The starting design was a nanobody (VHH) directed at a DUF433 domain-containing protein from a Dehalococcoidia bacterium. Residues are numbered sequentially along each chain, without an antibody numbering scheme.

Target sequence: MSAEPEPQSESIDPRGHIVRTPGVVGGRPRIAGTRVRVVDVVEWHQGVGLSVEEIVANFPLSLADVYASLAYYHDHRDEIEEERREDEQYVERLLEQHPDRVHVFEE

Starting nanobody: QVQLVESGGGLVQAGGSLRLSCAASGITLRKYSSAWYRQDPGKQRALVARIIAGYYIEYDDSVKGRFTISRDNAKNTVHLQMNSLKPEDTAVYYCNALRLKTGTEYWGQGTQVTVSS

Structure prediction before any mutation:
């Protein structure tokens, strides 16, 4: 019996590329083995306009990881879009309260 | 014409804080990888912190928990809040913007940070 409980990652796509882990990036969907969230991949692809190949070239991710992230997004669009809004709203509140201090992510 | 202008550097005692700011004109920082680099004499510039499109953030291990990078999209600025400063943090700090799609890169002129014992 372990004296140190460890958070358990939950695979949330068919091949285990996408996981949730309590306490890791706010428990949000992420690429297994990384701190890259599904919402990050979506922002790079849609917001910046990077192709899947450009994402793989710039980050230590596989094509399968990136495709799994985009597939998860399209199956769970409301969830991921809410995460984008939450990030933007959190930053706006922090800037209003502390204009020179910003915290971007939960740890 | 693209311009990155750093401010907020200076002399501070160990244990103190500084806030670096980088104001951008001619580009929209939200579409860029924005970063702070440091340069020691005779060395290549080294990454300190990066914020990449949206809110994906990376830190050098030596500054985790002490430094915080942020981007204010409305003001088109990127900041580095530097807390618990140590003499080894002394360096010239540069603002950097990189457009990942094209590889286009811009640098500021640098701002000196000096941390005294």
């Amino acid at each position: 019996m372990s004296a140190e409980p460890e958070p358990q990652s939950e695979s949330i796509d068919p091949r285990g590329h996408i996981v949730r882990t309590p306490g890791v990036v706010g428990g949000r969907p992420r690429i297994a083995g990384t701190r890259v969230r599904v919402v990050d991949v979506v922002e790079w692809h849609q917001g910046v306009g990077l192709s899947v190949e450009e994402i793989v070239a710039n980050f230590p991710l596989s094509l399968a990881d990136v495709y799994a992230s985009l597939a998860y997004y399209h199956d769970h669009r409301d969830e991921i879009e809410e995460e984008r809004r939450e990030d933007e709203q959190y930053v706006e509140r922090l800037l209003e309260q502390h204009p020179d201090r910003v915290h971007v992510f939960e740890e | 014409q693209v311009q990155l202008v750093e401010s907020g550097g200076g002399l501070v005692q160990a244990g103190g804080s500084l806030r670096l700011s980088c104001a951008a004109s001619g580009i929209t920082l939200r579409k860029y990888s924005s970063a702070w680099y440091r340069q020691d004499p005779g060395k290549q510039r080294a990454l300190v912190a990066r914020i990449i499109a949206g809110y994906y953030i990376e830190y050098d291990d030596s500054v985790k928990g002490r430094f915080t990078i942020s981007r204010d999209n409305a003001k088109n600025t990127v900041h580095l809040q530097m807390n618990s400063l140590k003499p080894e943090d002394t360096a010239v700090y540069y603002c950097n913007a990189l457009r990942l799609k094209t590889g286009t890169e811009y640098w500021g002129q640098g701002t000196q940070v000096t941390v005294s014992s």

The nanobody sat across several target helices and adjoining loops. In CDR2, Ile52 lay against target Trp44 and Phe59, Tyr55 against Asp87 and Val91, and Tyr56 against Val36, Asp40 and Trp44. In CDR3, Leu100 met target Leu50, Asn58 and Phe59, while Lys101 touched Leu50, hydrogen-bonded to the Gly49 backbone and formed a salt bridge with Glu54. CDR1 Arg30 paired with target Glu43, and framework Arg19 and Asp72 reached target Asp100 and Leu95, respectively.

All structures and outcomes here were computed, and none was checked by experiment. Each variant was compared with the parent sequence, the best design up to that point, and all substitutions were in the nanobody.

## Variant 1: positions 55 and 100

Together, p.Tyr55Met and p.Leu100Trp were predicted to impair binding. The model could not place this variant reliably, so its contacts were unknown. Methionine removed the ring that had rested on target Asp87 and Val91, and tryptophan may have been too bulky beside Leu50, Asn58 and Phe59.

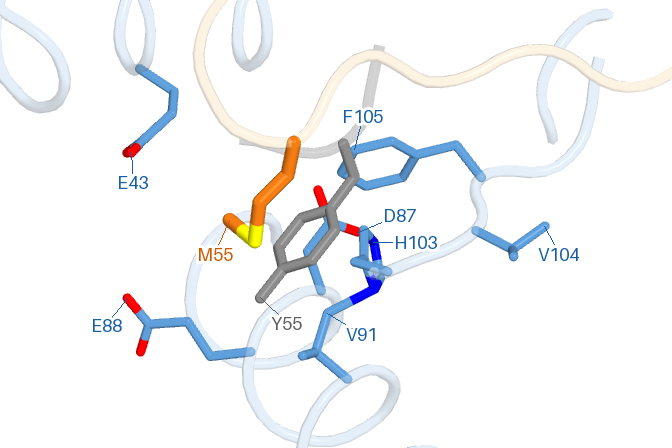
Close-up of p.Tyr55Met with target Asp87, Glu88 and Val91, showing the old side chain in gray, the new one in orange and target residues in blue. The close-ups each come from a single predicted structure, whose polar contacts are dashed; some don't hold up in repeat predictions, and the text doesn't count them.

## Variant 2: position 101

The substitution p.Lys101Arg gave a predicted loss. Arginine kept the positive charge that had paired with target Glu54, but no dependable binding arrangement emerged. Its broader tip may have fitted poorly near Gly49 and Leu50 in this parent sequence, though that was conjecture.

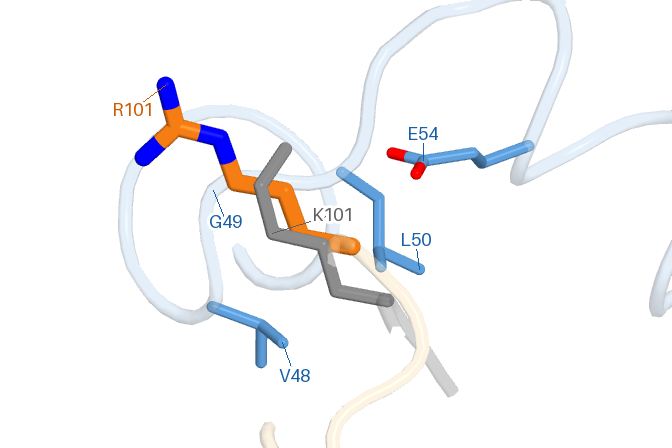
Position 101 in p.Lys101Arg, with target Val48, Gly49, Leu50 and Glu54.

## Variant 3: positions 53 and 56

With p.Ala53Leu and p.Tyr56Phe, the nanobody was less likely to bind, by the model. Its placement was uncertain. Ala53 had only grazed target Glu43, Trp44 and Val48, and leucine may have crowded them. Phenylalanine kept the ring at 56 but lacked the hydroxyl that might have suited target Asp40.

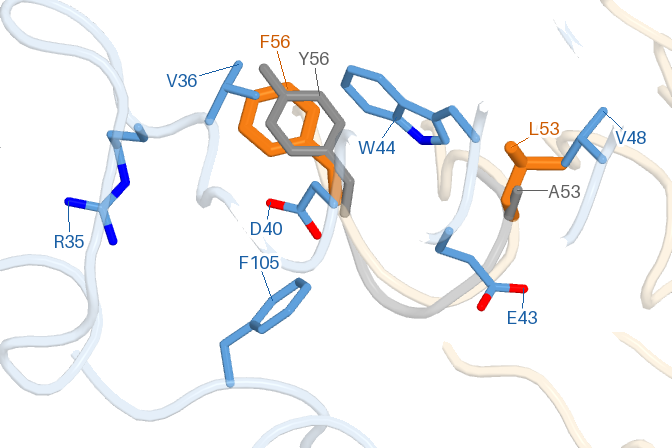
The p.Ala53Leu and p.Tyr56Phe variant laid onto the earlier pose, with target Val36, Asp40, Glu43, Trp44 and Val48.

## Variant 4: positions 30 and 55

The pair p.Arg30Gly and p.Tyr55Trp was predicted to be damaging. Glycine could not supply the salt bridge to target Glu43, and tryptophan brought a larger ring to the site by Asp87 and Val91. With no trustworthy model of the complex, neither could be singled out.

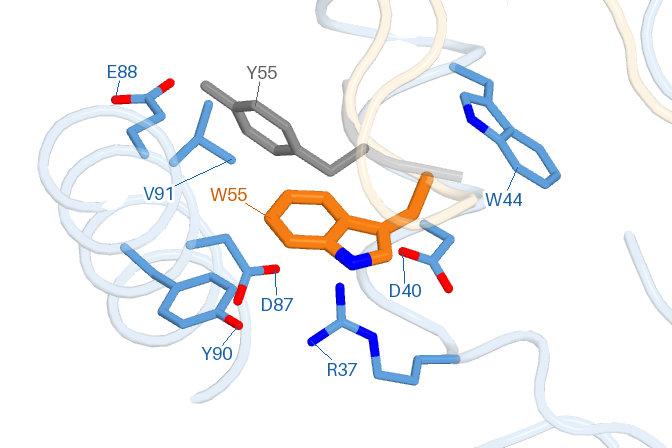
Close-up of p.Tyr55Trp with target Asp87, Glu88, Tyr90 and Val91.

## Variant 5: positions 31 and 51

A predicted loss followed p.Lys31Asn and p.Ile51Leu. Lys31 in CDR1 had merely brushed target Gly47 and Val48, and Ile51 in CDR2 had made no consistent contact. These contacts did not explain why the variant's position on the target became uncertain.

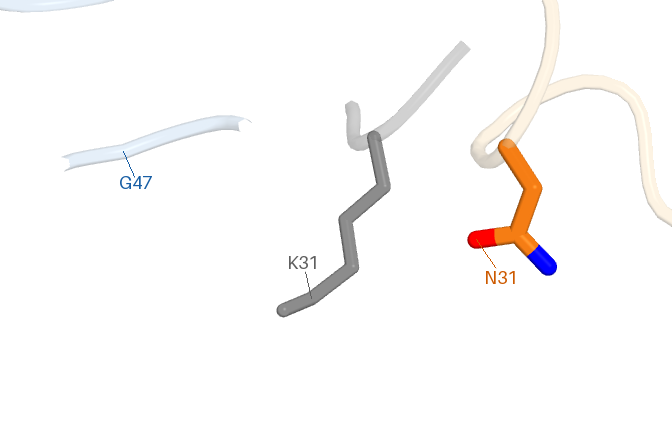
The p.Lys31Asn substitution beside target Gly47.

## Variant 6: positions 30 and 52

Combining p.Arg30Lys and p.Ile52Phe produced a large predicted gain. The nanobody shifted, Lys30 made no lasting contact in place of the salt bridge to target Glu43, and Phe52 met Phe59 but no longer Trp44. A favorable meeting of aromatic rings was a plausible reason, although neither substitution was tested alone. This variant became the parent sequence.

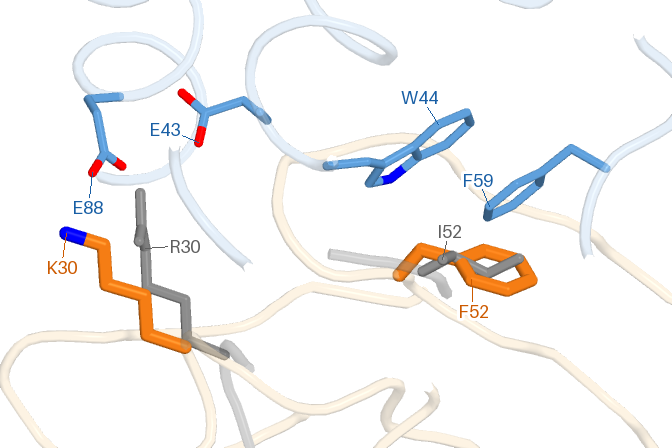
Close-up of p.Arg30Lys and p.Ile52Phe with target Glu43, Trp44, Phe59 and Glu88.

## Variant 7: positions 31 and 100

The substitutions p.Lys31Leu and p.Leu100Tyr were predicted to impair binding severely. Leu31 skimmed target Gly47 and Val48 as lysine had, while Tyr100 kept leucine's partners and added Val48. The pose moved: framework Gln81 gained a hydrogen bond to target His98, but Lys101 lost its bond to the Gly49 backbone. The larger ring may have displaced CDR3.

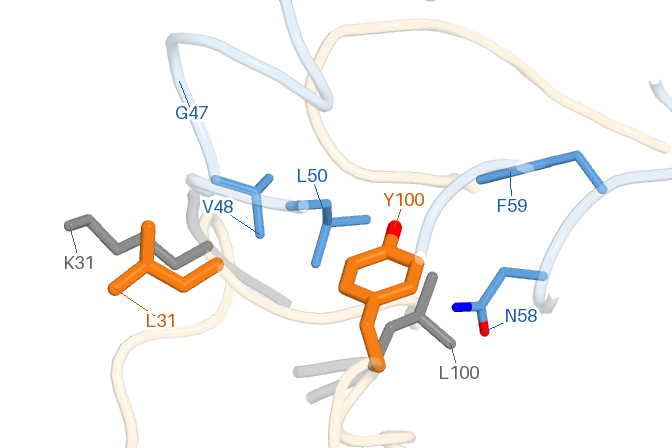
The p.Lys31Leu and p.Leu100Tyr substitutions with target Gly47, Val48, Leu50, Asn58 and Phe59.

## Variant 8: positions 56 and 100

Carrying p.Tyr56Glu and p.Leu100Pro, the nanobody was far less likely to bind, by the model. No credible placement was found. Glutamate put a negative charge where tyrosine had met target Asp40, Val36, Trp44 and Phe59, which probably suited neither the acid nor the nonpolar residues. Proline may also have distorted CDR3.

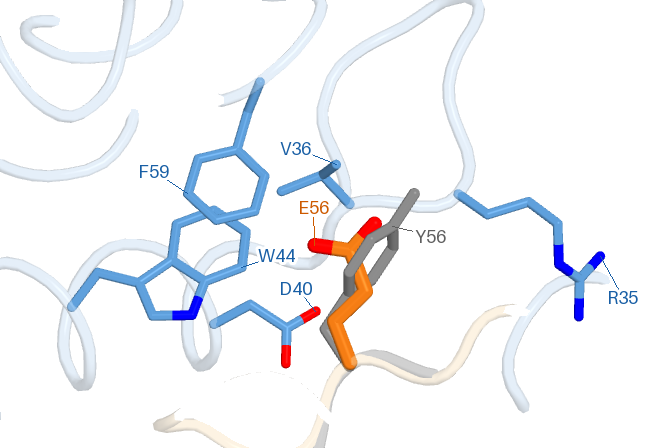
The variant containing p.Tyr56Glu laid onto the earlier pose, with target Arg35, Val36, Asp40, Trp44 and Phe59.

## Variant 9: position 53

On its own, p.Ala53Pro was predicted to be advantageous. The pose adjusted, the backbone hydrogen bond from this position to target Trp44 persisted, and proline added contact with Val48. Its compact ring probably filled a small nonpolar space and may have stiffened CDR2. The substitution was carried forward.

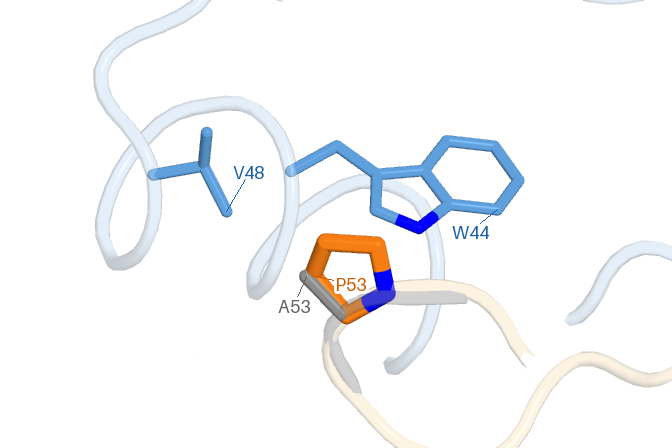
Close-up of p.Ala53Pro with target Trp44 and Val48.

## Variant 10: positions 52 and 98

The pair p.Phe52Ile and p.Leu98Arg gave a large predicted loss. Ile52 regained target Trp44 alongside Phe59, and Arg98 in CDR3 hydrogen-bonded to target Asn58, where leucine had lacked a regular partner. Nanobody Leu100 lost contact with Phe59. The result was consistent with a preference for phenylalanine at 52, without isolating it.

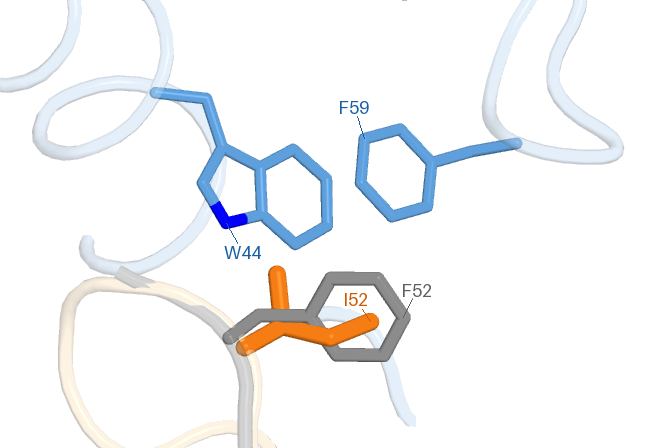
The p.Phe52Ile substitution with target Trp44 and Phe59.

## Variant 11: positions 98 and 101

Together, p.Leu98Arg and p.Lys101Arg were predicted to improve binding. Arg98 had no consistent target partner, and Arg101 preserved lysine's interactions with target Gly49, Leu50 and Glu54. As the nanobody shifted, Leu100 gave up Phe59 and gained a backbone hydrogen bond to Asn58, which may have helped. Since p.Lys101Arg alone had been unfavorable in variant 2, its effect apparently depended on the surrounding sequence. Both substitutions entered the parent sequence.

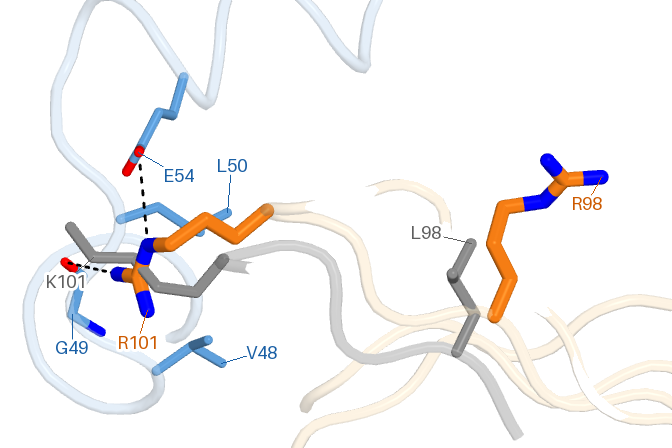
Close-up of p.Leu98Arg and p.Lys101Arg with target Val48, Gly49, Leu50 and Glu54.

## Variant 12: positions 56 and 100

The combination of p.Tyr56Arg and p.Leu100His was predicted to be highly damaging. The model settled on no convincing complex. Arginine might have paired with target Asp40, but it removed the ring contacting Val36, Trp44 and Phe59 and brought like charge toward Arg35. Histidine was probably a poorer partner than leucine for target Leu50.

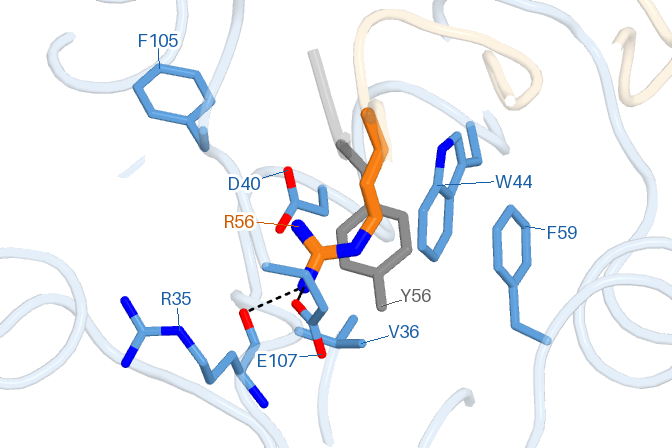
The p.Tyr56Arg substitution with target Arg35, Val36, Asp40, Trp44 and Phe59.

## Variant 13: positions 55 and 56

A large predicted loss came with p.Tyr55His and p.Tyr56Ile. Tyr55 had covered target Asp87, Glu88 and Val91, and Tyr56 the patch around Trp44. The smaller replacements may have been unable to span these surfaces, but the variant's placement was too uncertain to tell.

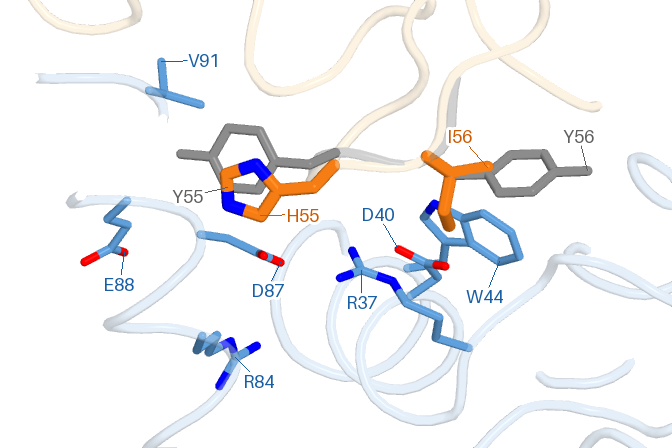
The p.Tyr55His and p.Tyr56Ile variant laid onto the earlier pose, with target Asp40, Trp44, Asp87, Glu88 and Val91.

## Variant 14: positions 52 and 101

Introducing p.Phe52Trp and p.Arg101Ile made binding much less likely, by the model. Trp52 still met target Phe59, but Ile101 kept only Leu50, having no charged group for Glu54 or side-chain donor for Gly49. In the altered pose, nanobody Tyr56 lost Asp40 and Leu100 lost its bond to Asn58. The missing polar interactions were a likely cause, though tryptophan's bulk could have contributed.

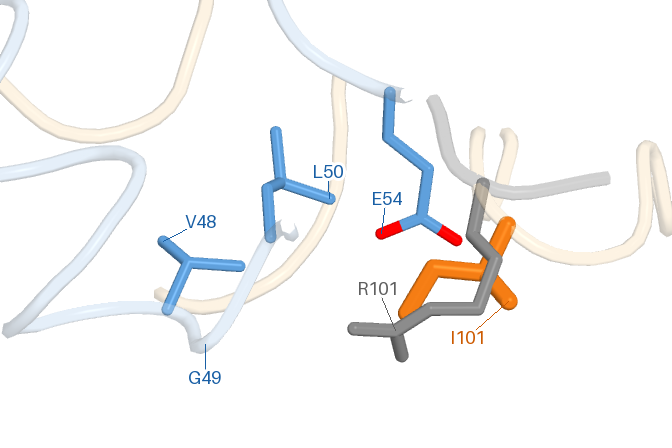
Close-up of p.Arg101Ile with target Val48, Gly49, Leu50 and Glu54.

## Variant 15: positions 54 and 55

The substitutions p.Gly54Leu and p.Tyr55Leu were predicted to impair binding greatly. Gly54 had just reached target Glu43, whereas Leu54 pressed against Val39, Glu43 and Asp87. Leu55 kept Val91 and exchanged Asp87 and Glu88 for Leu95. The nanobody moved, separating its Tyr56 from Arg35 and Asp40, and its Arg19 from His98. A nonpolar side chain between acidic residues may have pushed CDR2 out of position.

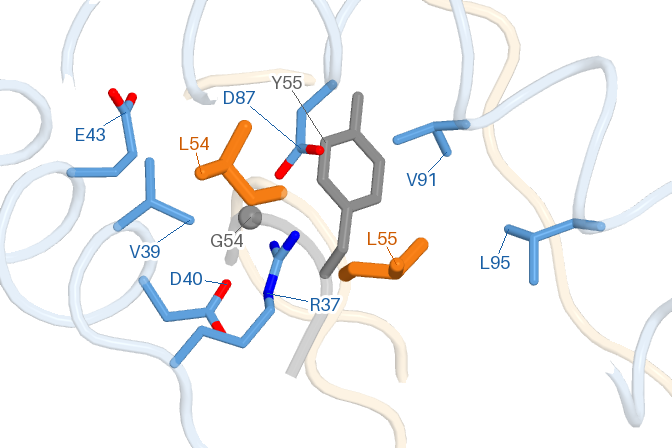
The p.Gly54Leu and p.Tyr55Leu substitutions with target Val39, Glu43, Asp87, Val91 and Leu95.

## Variant 16: position 100

Alone, p.Leu100Lys caused a large predicted loss. Lysine still touched target Asn58 but lost Leu50 and the backbone hydrogen bond. The pose changed, with nanobody Arg101 leaving Gly49 and Leu50, and Tyr56 leaving Arg35. New contacts from nanobody Lys30 to the Gly47 backbone, and from Lys31 to Val48 and Leu50, did not compensate. Leucine's nonpolar fit had probably helped seat CDR3.

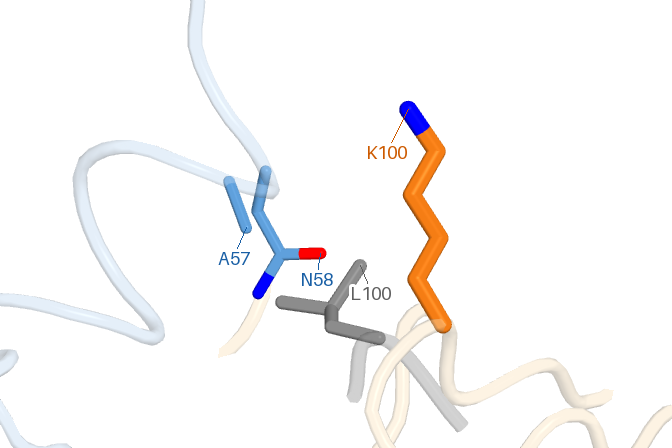
Close-up of p.Leu100Lys with target Ala57 and Asn58, with the old binder laid onto the new pose.

## Variant 17: positions 55 and 101

The pair p.Tyr55Ile and p.Arg101Phe was predicted to be strongly damaging. Ile55 retained only target Asp87. Phe101 lay against Glu54 and made a backbone hydrogen bond to Asn58, but lost the salt bridge, the Gly49 bond and the Leu50 contact. The nanobody shifted, bringing its Lys31 onto target Val48. Reduced coverage at 55 and the missing charge at 101 could both have mattered.

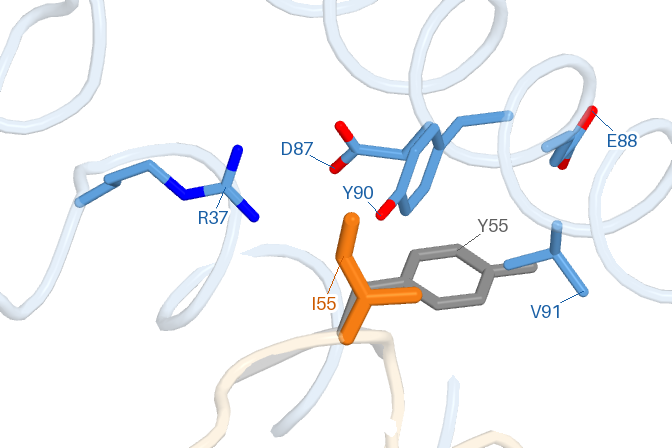
The p.Tyr55Ile substitution with target Asp87, Glu88, Tyr90 and Val91.

## The resulting design

The best design was variant 11, carrying p.Arg30Lys, p.Ile52Phe, p.Ala53Pro, p.Leu98Arg and p.Lys101Arg. It was far more likely to bind than the starting nanobody, by the model, and its interface was predicted with confidence.

Final nanobody: QVQLVESGGGLVQAGGSLRLSCAASGITLKKYSSAWYRQDPGKQRALVARIFPGYYIEYDDSVKGRFTISRDNAKNTVHLQMNSLKPEDTAVYYCNARRLRTGTEYWGQGTQVTVSS

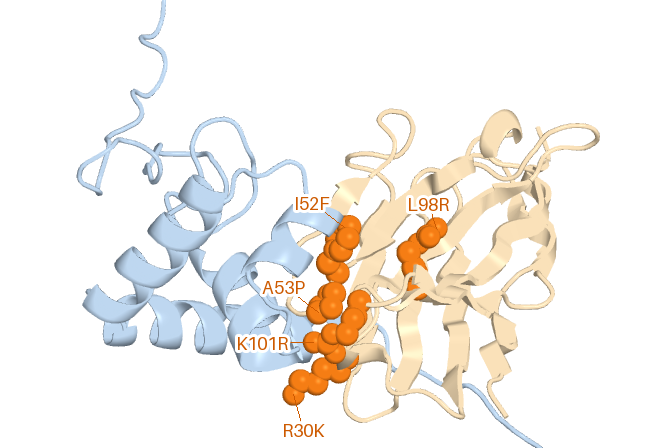
The whole final complex, with the target in pale blue, the binder in pale orange and side chains that differ from the start as orange spheres.

## What the predictions favored

CDR2 and CDR3 carried most of the modelled interface, supported by framework Arg19 and Gln81 at target His98 and Asp72 at target Leu95. In CDR2, the predictions favored phenylalanine at 52 against target Phe59 and a compact proline at 53 against Trp44 and Val48. They also favored tyrosine at 55, across Asp87, Glu88 and Val91, and at 56, across Arg35, Val36, Asp40, Trp44 and Phe59. Every variant replacing either tyrosine fared worse, although each included a second substitution.

In CDR3, the preference was for a medium-sized nonpolar leucine at 100, beside target Leu50 and Asn58, and a long, positively charged side chain at 101, reaching Glu54 and the Gly49 backbone. Lys30 and Arg98 were retained without steady contacts, so their own contributions remained unresolved.

The clearest change to avoid was lysine at 100. Paired substitutions also argued against rings at 100, leucine at 53 or 54, and nonpolar residues at 101. Added contacts were no guarantee of a predicted gain, and the model favored designs that kept both tyrosines and the 100–101 pair seated together.